Shaping a nanobody against a PadR domain

How does a binder grip a surface where positively charged arginines and lysines lie beside aromatic rings and exposed backbone? Polar groups need new partners when they lose their water, while nonpolar surfaces need a close fit. That is the problem posed by this site on a bacterial transcription regulator, a PadR N-terminal domain-containing protein.

The target sequence: MLPIERLQKSNTIENLWIYILALLKKRKIYAWEIPAVIEQELGFKPGKITPYRVLYRLEKVGFVKSEIKERRRIYQITEKGQKELKKAKKFYQVVIKWLEN

The starting binder, a nanobody (VHH): QVQLVESGGGSVQAGGSLRLSCAASGKTSSLTDYGWFRQAPGKEREGVAALLIKDRFTYYADSVKGRFTVSLDNAKNTVYLQMNSLKPEDTALYYCAAVDEPGDSDFSPSDYDYWGQGTQVTVSA

Folding the sequences together gives this model.
């Protein structure tokens, strides 16, 4: 595996929470839709269980919340989640500055 | 090293119930995930249910959702699969699986390192 491929994996699938929060900031998403939405809008495909593991953990710490709508679970980002997403964006901006002269 | 031993398989009429058990032994404290898989004759091994131990998160194949329930007795290192409303298409060899450091999880046999020998479930019409 090339170094760039390792970087991409570690920054996408292994930190999926960032992208789930970003998607949920745009709109509410049903749990069953989330894997397909990630692949379609972001262009990478996590495993079938990983998005649900991440959603569960995000809800447990209050970054997302869910409810039953039309017999299905739908997720949305919370204010706490939006603040955490903002911190992640700032971190990436700092990292880019480290790579610049 | 981890050993997994399934039990509770058998024959049952359609509409009936069975409860499978999977006893884990060895270095079980490092395990993070359990899974149940099944394989019908001539078919590939497919995921039935998964349980993430610390999160207590459960995931089910669409074909069994609402009928099967996975649970864990952590004190006994035993995971259960309660199978209700059984159908002939549930007939298969059922396997317990486990892993101690999962990466990305795709509900696939390749996600698991430890496997039992399987227990047969036969559902007659």
């Amino acid at each position: 595996m090339l170094p760039i491929e390792r970087l991409q994996k570690s920054n996408t699938i292994e930190n999926l929470w960032i992208y789930i929060l970003a998607l949920l900031k745009k709109r509410k998403i049903y749990a069953w839709e989330i894997p397909a939405v990630i692949e379609q809008e972001l262009g990478f495909k996590p495993g079938k269980i990983t998005p649900y593991r991440v959603l569960y953990r995000l809800e447990k710490v209050g970054f997302v919340k869910s409810e039953i709508k039309e017999r299905r679970r739908i997720y949305q980002i919370t204010e706490k989640g939006q603040k955490e997403l903002k911190k992640a964006k700032k971190f990436y901006q700092v990292v880019i500055k480290w790579l610049e002269n | 090293q981890v050993q997994l031993v399934e039990s509770g398989g058998g024959s049952v009429q359609a509409g009936g119930s069975l409860r499978l058990s999977c006893a884990a032994s060895g270095k079980t404290s490092s395990l993070t995930d359990y899974g149940w898989f099944r394989q019908a004759p001539g078919k590939e091994r497919e995921g039935v249910a998964a349980l993430l131990i610390k999160d207590r998160f459960t995931y089910y194949a669409d074909s069994v959702k609402g009928r099967f329930t996975v649970s864990l007795d952590n004190a006994k290192n035993t995971v259960y699969l309660q199978m209700n409303s059984l159908k002939p298409e549930d007939t298969a060899l059922y396997y317990c699986a486990a892993v101690d450091e999962p990466g990305d999880s795709d509900f696939s046999p390749s996600d698991y390192d430890y496997w039992g020998q399987g227990t047969q479930v036969t559902v007659s019409a």

Every structure and binding effect here is computed, not measured. Numbering runs sequentially along each chain and follows no antibody scheme. Each step is compared with the working design, the best so far, and its substitutions are carried forward only if predicted binding improves.

What does Y59N, in the binder's CDR2 loop, do to affinity for the target?

Result: It lowers predicted affinity. Binder Tyr59 rests against target Ile49, and the small, polar asparagine probably cannot cover that hydrophobic side chain. The variant has no reliable pose from which to read new contacts.

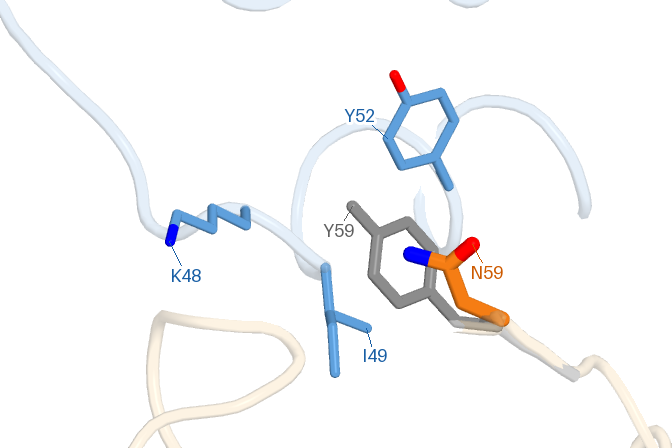
Y59N is laid onto the earlier pose near target Lys48, Ile49 and Tyr52, with the old side chain gray, the new one orange and the target's residues blue. These views use one predicted model apiece and draw its polar contacts as dashes; some don't hold up in repeat predictions, and the text doesn't count them.

Does Y59S improve complementarity at the interface?

Result: No, predicted binding worsens. Serine offers a hydroxyl, as tyrosine does, yet this variant cannot be placed reliably either. Both steps suggest that the ring is what suits target Ile49.

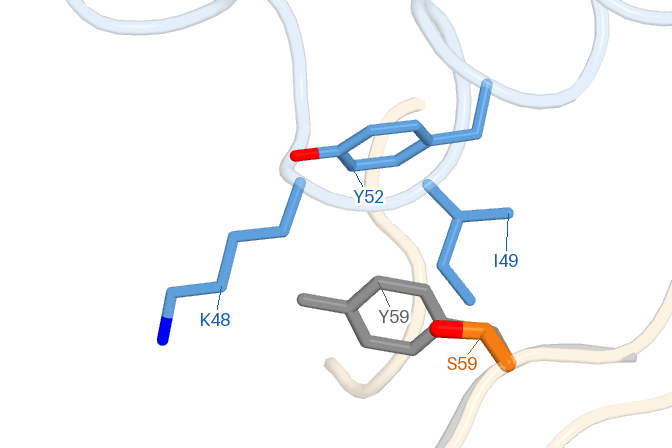
Y59S is laid onto the earlier pose near target Lys48, Ile49 and Tyr52.

Is binding lower or higher after D33V, in CDR1?

Result: Neither; it is predicted to be essentially the same, so binder Asp33 stays. Valine gives up the salt bridge to target Arg53 and finds no lasting partner. The pose shifts: binder Leu52 moves from target Arg53 to Tyr52, binder Lys54 reaches target Tyr56 and Glu59, and binder Asp104 releases target Ile13 and Gly47. Gains and losses may cancel.

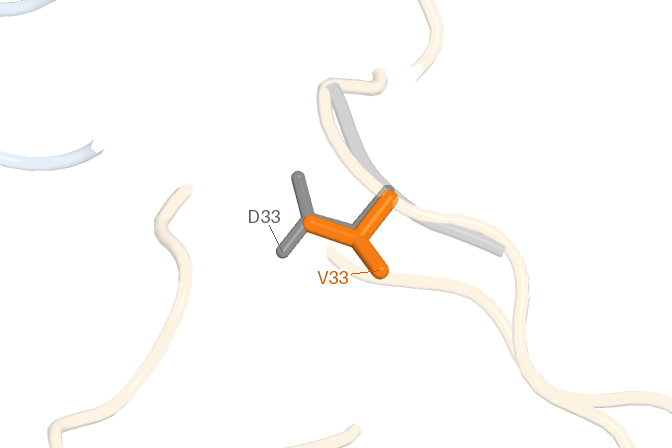
D33V is shown with the old binder laid onto the new pose and no target residue close enough to draw.

Does D55Y in CDR2, with D106S in CDR3, improve binding?

Result: No, the pair makes predicted binding worse, and the pose is uncertain. Binder Asp55 forms a salt bridge with target Arg57, while binder Asp106 hydrogen-bonds to the backbone of target Lys48. Removing acids beside a basic surface is a plausible cost, though their shares cannot be separated.

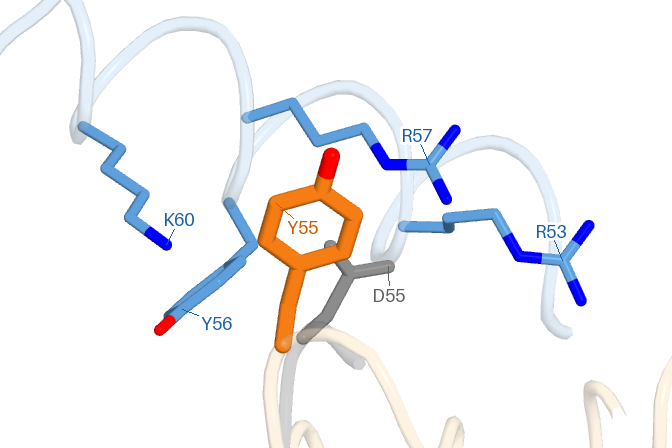
D55Y is laid onto the earlier pose near target Arg53, Tyr56, Arg57 and Lys60.

Is S105D, in CDR3, an improvement or a regression?

Result: A predicted regression, with no dependable pose. Binder Ser105 pairs its backbone with that of target Lys48, Ile49 and Thr50, and hydrogen-bonds to target Arg53. Despite that nearby positive charge, aspartate may be too bulky or too costly to dehydrate in so snug a spot.

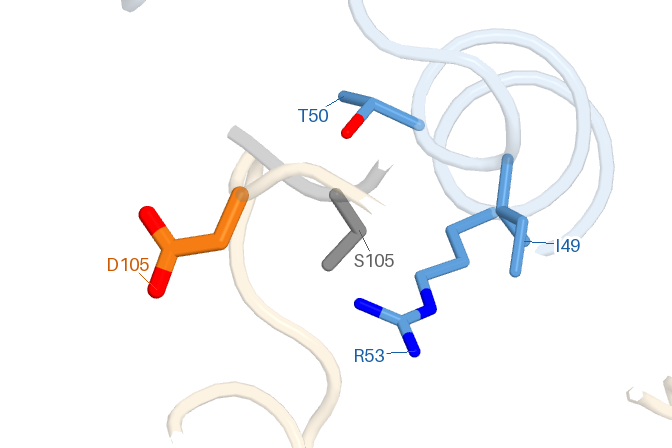
S105D is shown with target Ile49, Thr50 and Arg53.

Can you predict how A50R, in CDR2, affects complex formation?

Result: Complex formation is predicted to be disfavored. Binder Ala50 only grazes target Ile49. A long, positive arginine could crowd that residue or repel target Arg53, though no trustworthy pose confirms either.

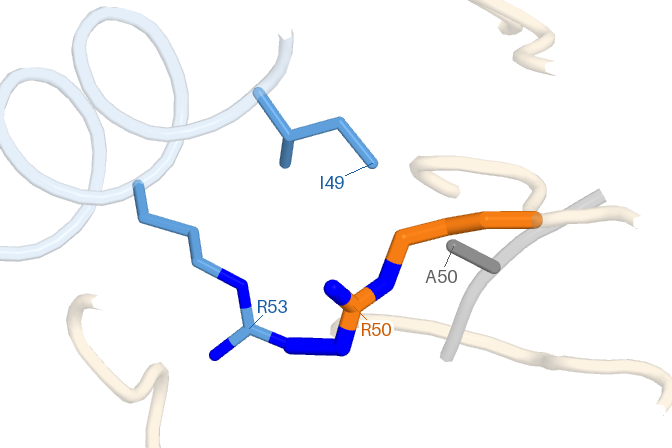
A50R is shown with target Ile49 and Arg53.

What do F57L in CDR2 and D104P and Y112W in CDR3 together do to affinity?

Result: They lower predicted affinity and leave the pose unresolved. Binder Phe57 lies against target Tyr52 and Tyr56, binder Asp104 hydrogen-bonds to target Gly47 and Thr50, and binder Tyr112 has no consistent contact. Proline cannot supply those hydrogen bonds, but any of the substitutions could contribute.

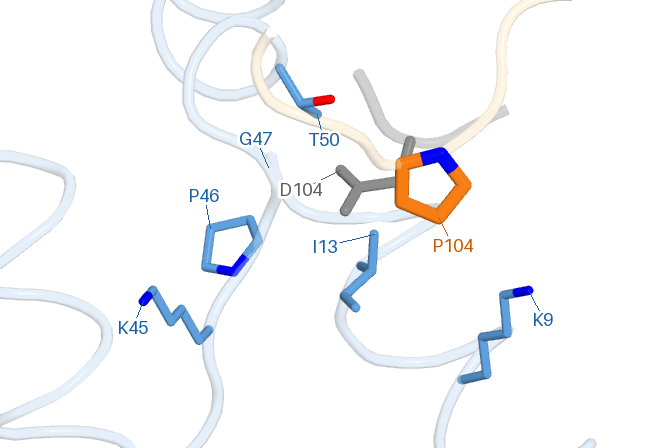
D104P is laid onto the earlier pose near target Ile13, Pro46, Gly47 and Thr50.

Does L52K, in CDR2, make the interface more complementary?

Result: No, modelled binding worsens. Binder Leu52 leans on target Arg53, so lysine probably swaps neutral packing for repulsion between like charges. Its actual placement is uncertain.

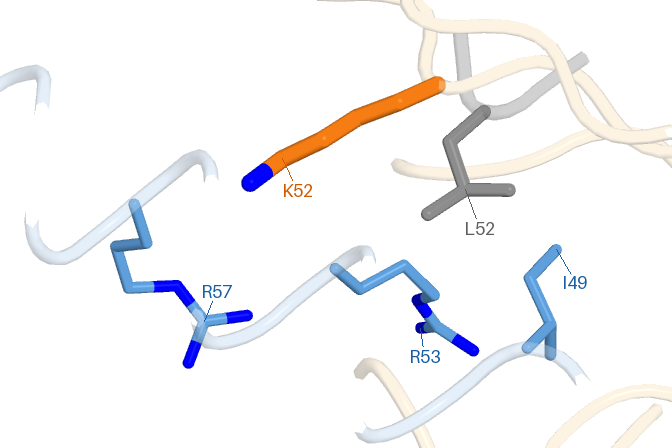
L52K is shown with target Ile49, Arg53 and Arg57.

Is binding lower or higher after D106V?

Result: Lower, the prediction says, with no settled pose. Binder Asp106 touches target Gly47 and hydrogen-bonds to the backbone of target Lys48. Valine's side chain cannot accept that bond, which suggests this loop needs a polar partner.

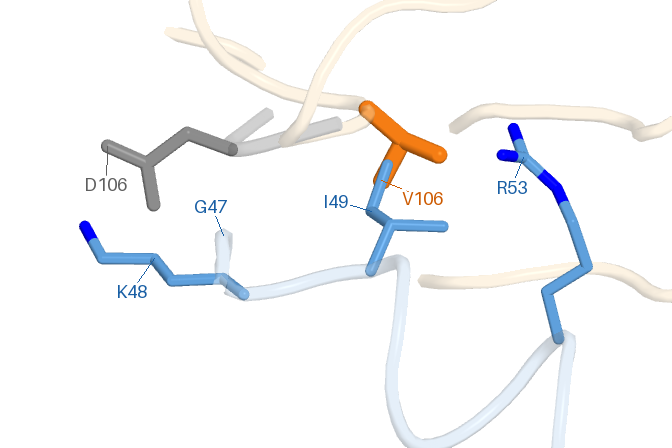
D106V is laid onto the earlier pose near target Gly47, Lys48, Ile49 and Arg53.

Does F57G with D104N improve binding?

Result: No, it makes computed binding worse, and the starting sequence remains the working design. Glycine removes the ring that meets target Tyr52 and Tyr56, while asparagine removes a charge near target Gly47 and Thr50. Either loss could matter, and no clear pose emerges.

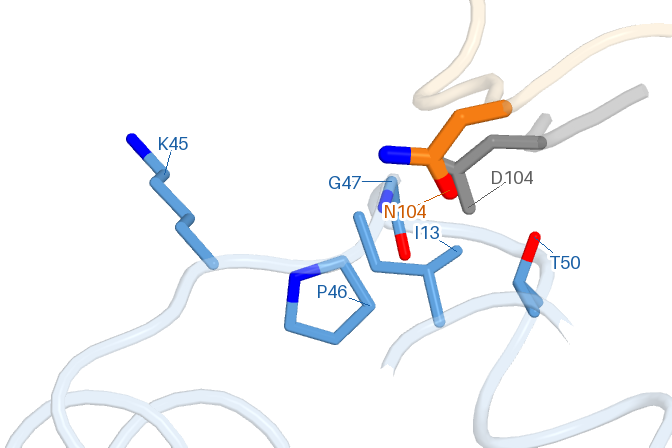
D104N is laid onto the earlier pose near target Ile13, Pro46, Gly47 and Thr50.

Is K54W with D55Q, both in CDR2, an improvement or a regression?

Result: A large predicted improvement, and both enter the working design. Binder Lys54 has no stable contact, whereas Trp54 lies against target Tyr56, Glu59 and Arg73, hydrogen-bonding to Glu59 and, through its own backbone, to Arg73. Tryptophan's broad ring and NH donor plausibly suit this mixed patch. Binder Gln55 gives up the salt bridge to target Arg57, keeps contact with target Tyr56, and both touches target Tyr52 and hydrogen-bonds to its backbone.

The pose also shifts. Binder Thr32, Leu52 and Arg56 now meet target Tyr56, Tyr52 and Ile68 respectively, while binder Leu52 leaves target Arg53 and binder Asp104 leaves target Ile13 and Gly47. The credit belongs to the pair.

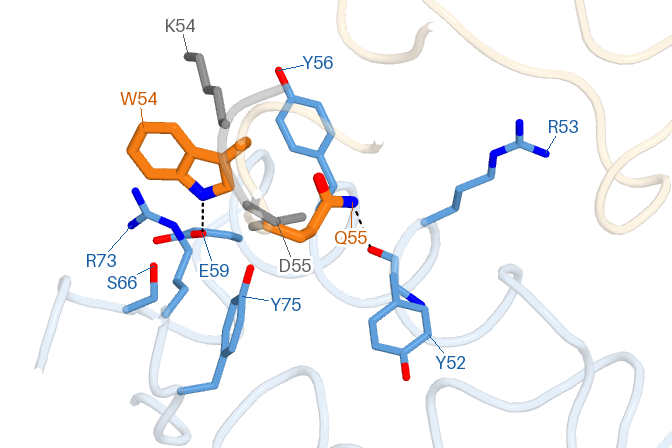
K54W and D55Q are shown with the old binder laid onto the new pose, near target Tyr52, Tyr56, Glu59 and Arg73.

How do you expect T32I, F57I and P109E, one in each CDR, to affect complex formation?

Result: Complex formation is predicted to be favored, and all three are kept. Binder Phe57 touches only target Tyr52 at this point, but Ile57 also reaches target Ala31 and Trp32, perhaps because a branched chain fits that nonpolar corner better. Binder Ile32 keeps threonine's contact with target Tyr56, and binder position 109 has no regular partner before or after. Binder Pro102 and Gly103 also gain contacts with target Arg57. No single substitution is isolated as the cause.

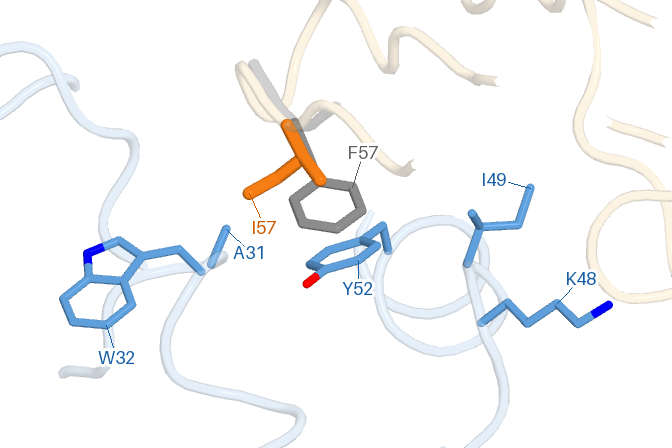
F57I is shown with target Ala31, Trp32 and Tyr52.

What does D33E do to affinity?

Result: It raises predicted affinity and is carried forward. Both acids form a salt bridge with target Arg53, while binder Tyr112 loses a hydrogen bond it had acquired to that arginine. Glutamate's extra reach may ease the bridge's geometry, but the contacts alone do not explain the gain.

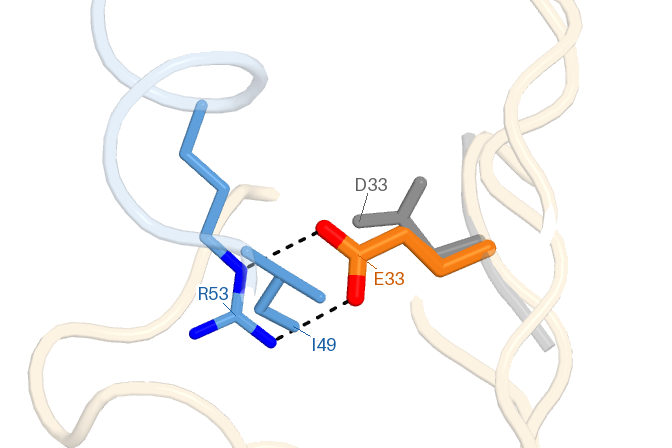
D33E is shown with target Ile49 and Arg53.

Does Y59Q with D106Y improve complementarity?

Result: No, predicted binding worsens greatly, and no credible pose remains. Binder Tyr59 covers target Lys48 and Ile49, and binder Asp106 now hydrogen-bonds to the backbone of target Lys48, Ile49 and Thr50. Losing the ring and replacing the compact acid probably weaken the hold on this loop, consistent with the earlier single substitutions.

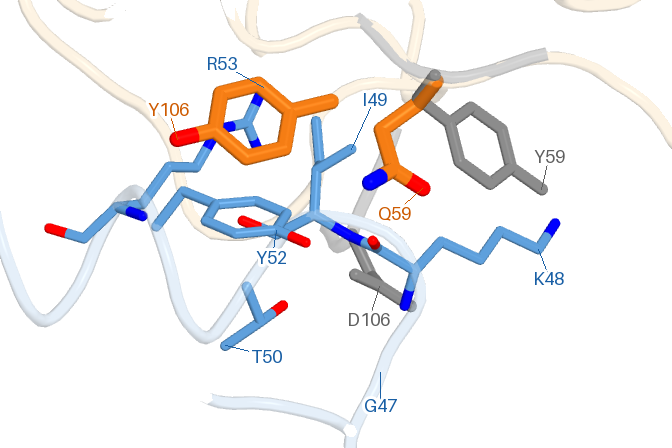
Y59Q and D106Y are laid onto the earlier pose near target Gly47, Lys48, Ile49 and Thr50.

Is binding lower or higher after E33P with D104Y?

Result: Much lower in the prediction, with the pose undetermined. Binder Glu33 and Asp104 form salt bridges with target Arg53 and Arg57 respectively, and neither replacement can. Since D33V is tolerated in the starting design, lost charge at position 33 may not be the explanation; proline's rigidity or tyrosine's bulk could also matter.

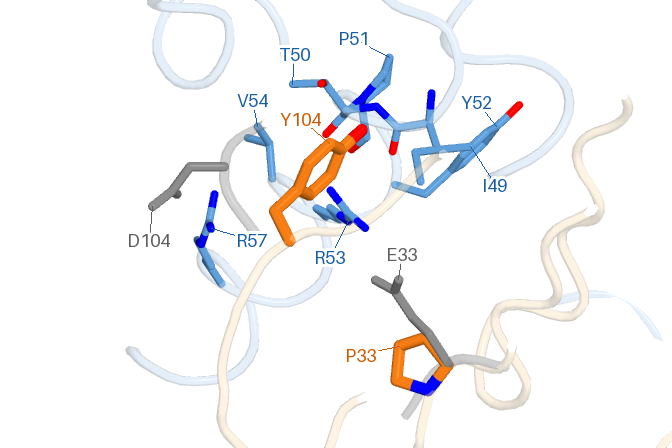
E33P and D104Y are laid onto the earlier pose near target Ile49, Thr50, Arg53 and Arg57.

Does T28P, in CDR1, improve binding?

Result: Yes, it is predicted to, and it joins the working design. Neither residue holds a contact with the target, although binder Gln55 regains its packing against target Tyr56. Proline may stiffen CDR1 in a useful shape, but the contacts offer little direct explanation.

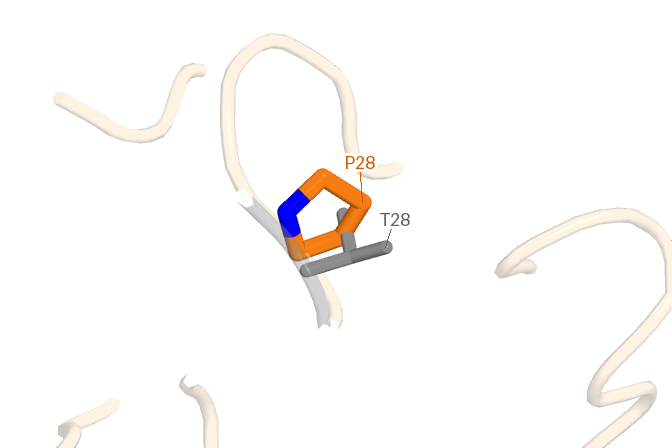
T28P is shown with no target residue close enough to draw.

Is the combination of Q55N, D104T and F107S an improvement or a regression?

Result: A large predicted regression, without a reliable pose. Asparagine may fall short of the target Tyr52 backbone that binder Gln55 reaches, threonine cannot keep the salt bridge to target Arg57, and serine removes a CDR3 ring from target Ile49. Their separate costs are unknown.

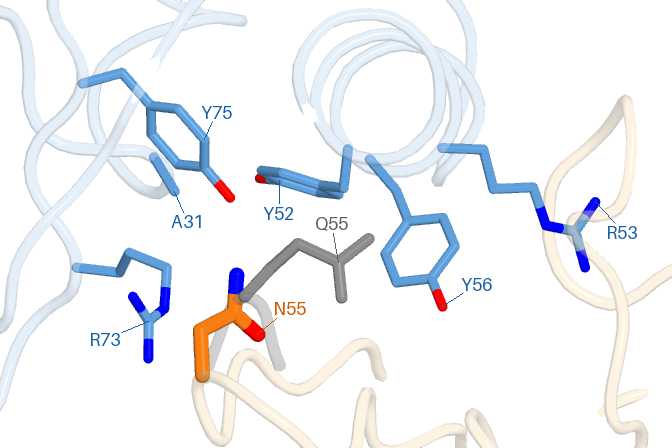
Q55N is laid onto the earlier pose near target Tyr52, Arg53 and Tyr56.

The best design overall carries T28P, T32I, D33E, K54W, D55Q, F57I and P109E. It is predicted to bind far better than the start, and its interface is modelled with confidence.

Its sequence: QVQLVESGGGSVQAGGSLRLSCAASGKPSSLIEYGWFRQAPGKEREGVAALLIWQRITYYADSVKGRFTVSLDNAKNTVYLQMNSLKPEDTALYYCAAVDEPGDSDFSESDYDYWGQGTQVTVSA

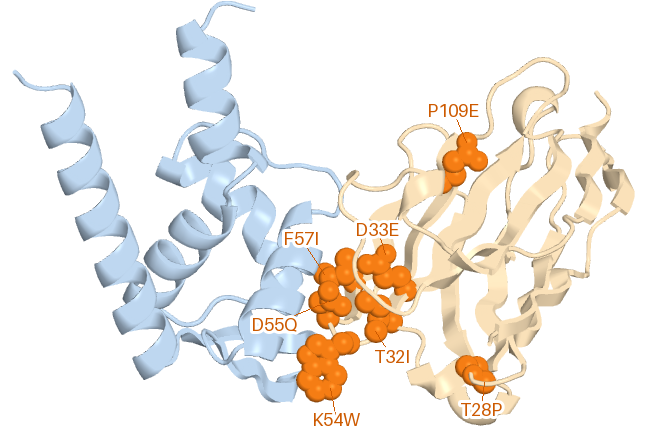
The final complex shows the target in pale blue and the binder in pale orange, with side chains that differ from the start as orange spheres.

What does this target want from a binder? The predictions favor nonpolar cover around target Tyr52 and Tyr56, supplied by binder Ile32, Leu52 and Ile57, alongside Trp54 and Gln55, which combine packing with hydrogen bonds. At the target loop around Lys48 and Ile49, they favor rings at binder positions 59 and 107 and a compact acceptor, Asp106, facing the backbone. Acids complete the modelled interface, with binder Glu33 and Asp111 meeting target Arg53 and binder Asp104 meeting target Arg57.

The predictions disfavor small polar residues at binder position 59, positive charge at 50 or 52, aspartate at 105 and valine at 106. Every variant that replaces binder Asp104 also fares worse in the predictions, though always in company with other substitutions.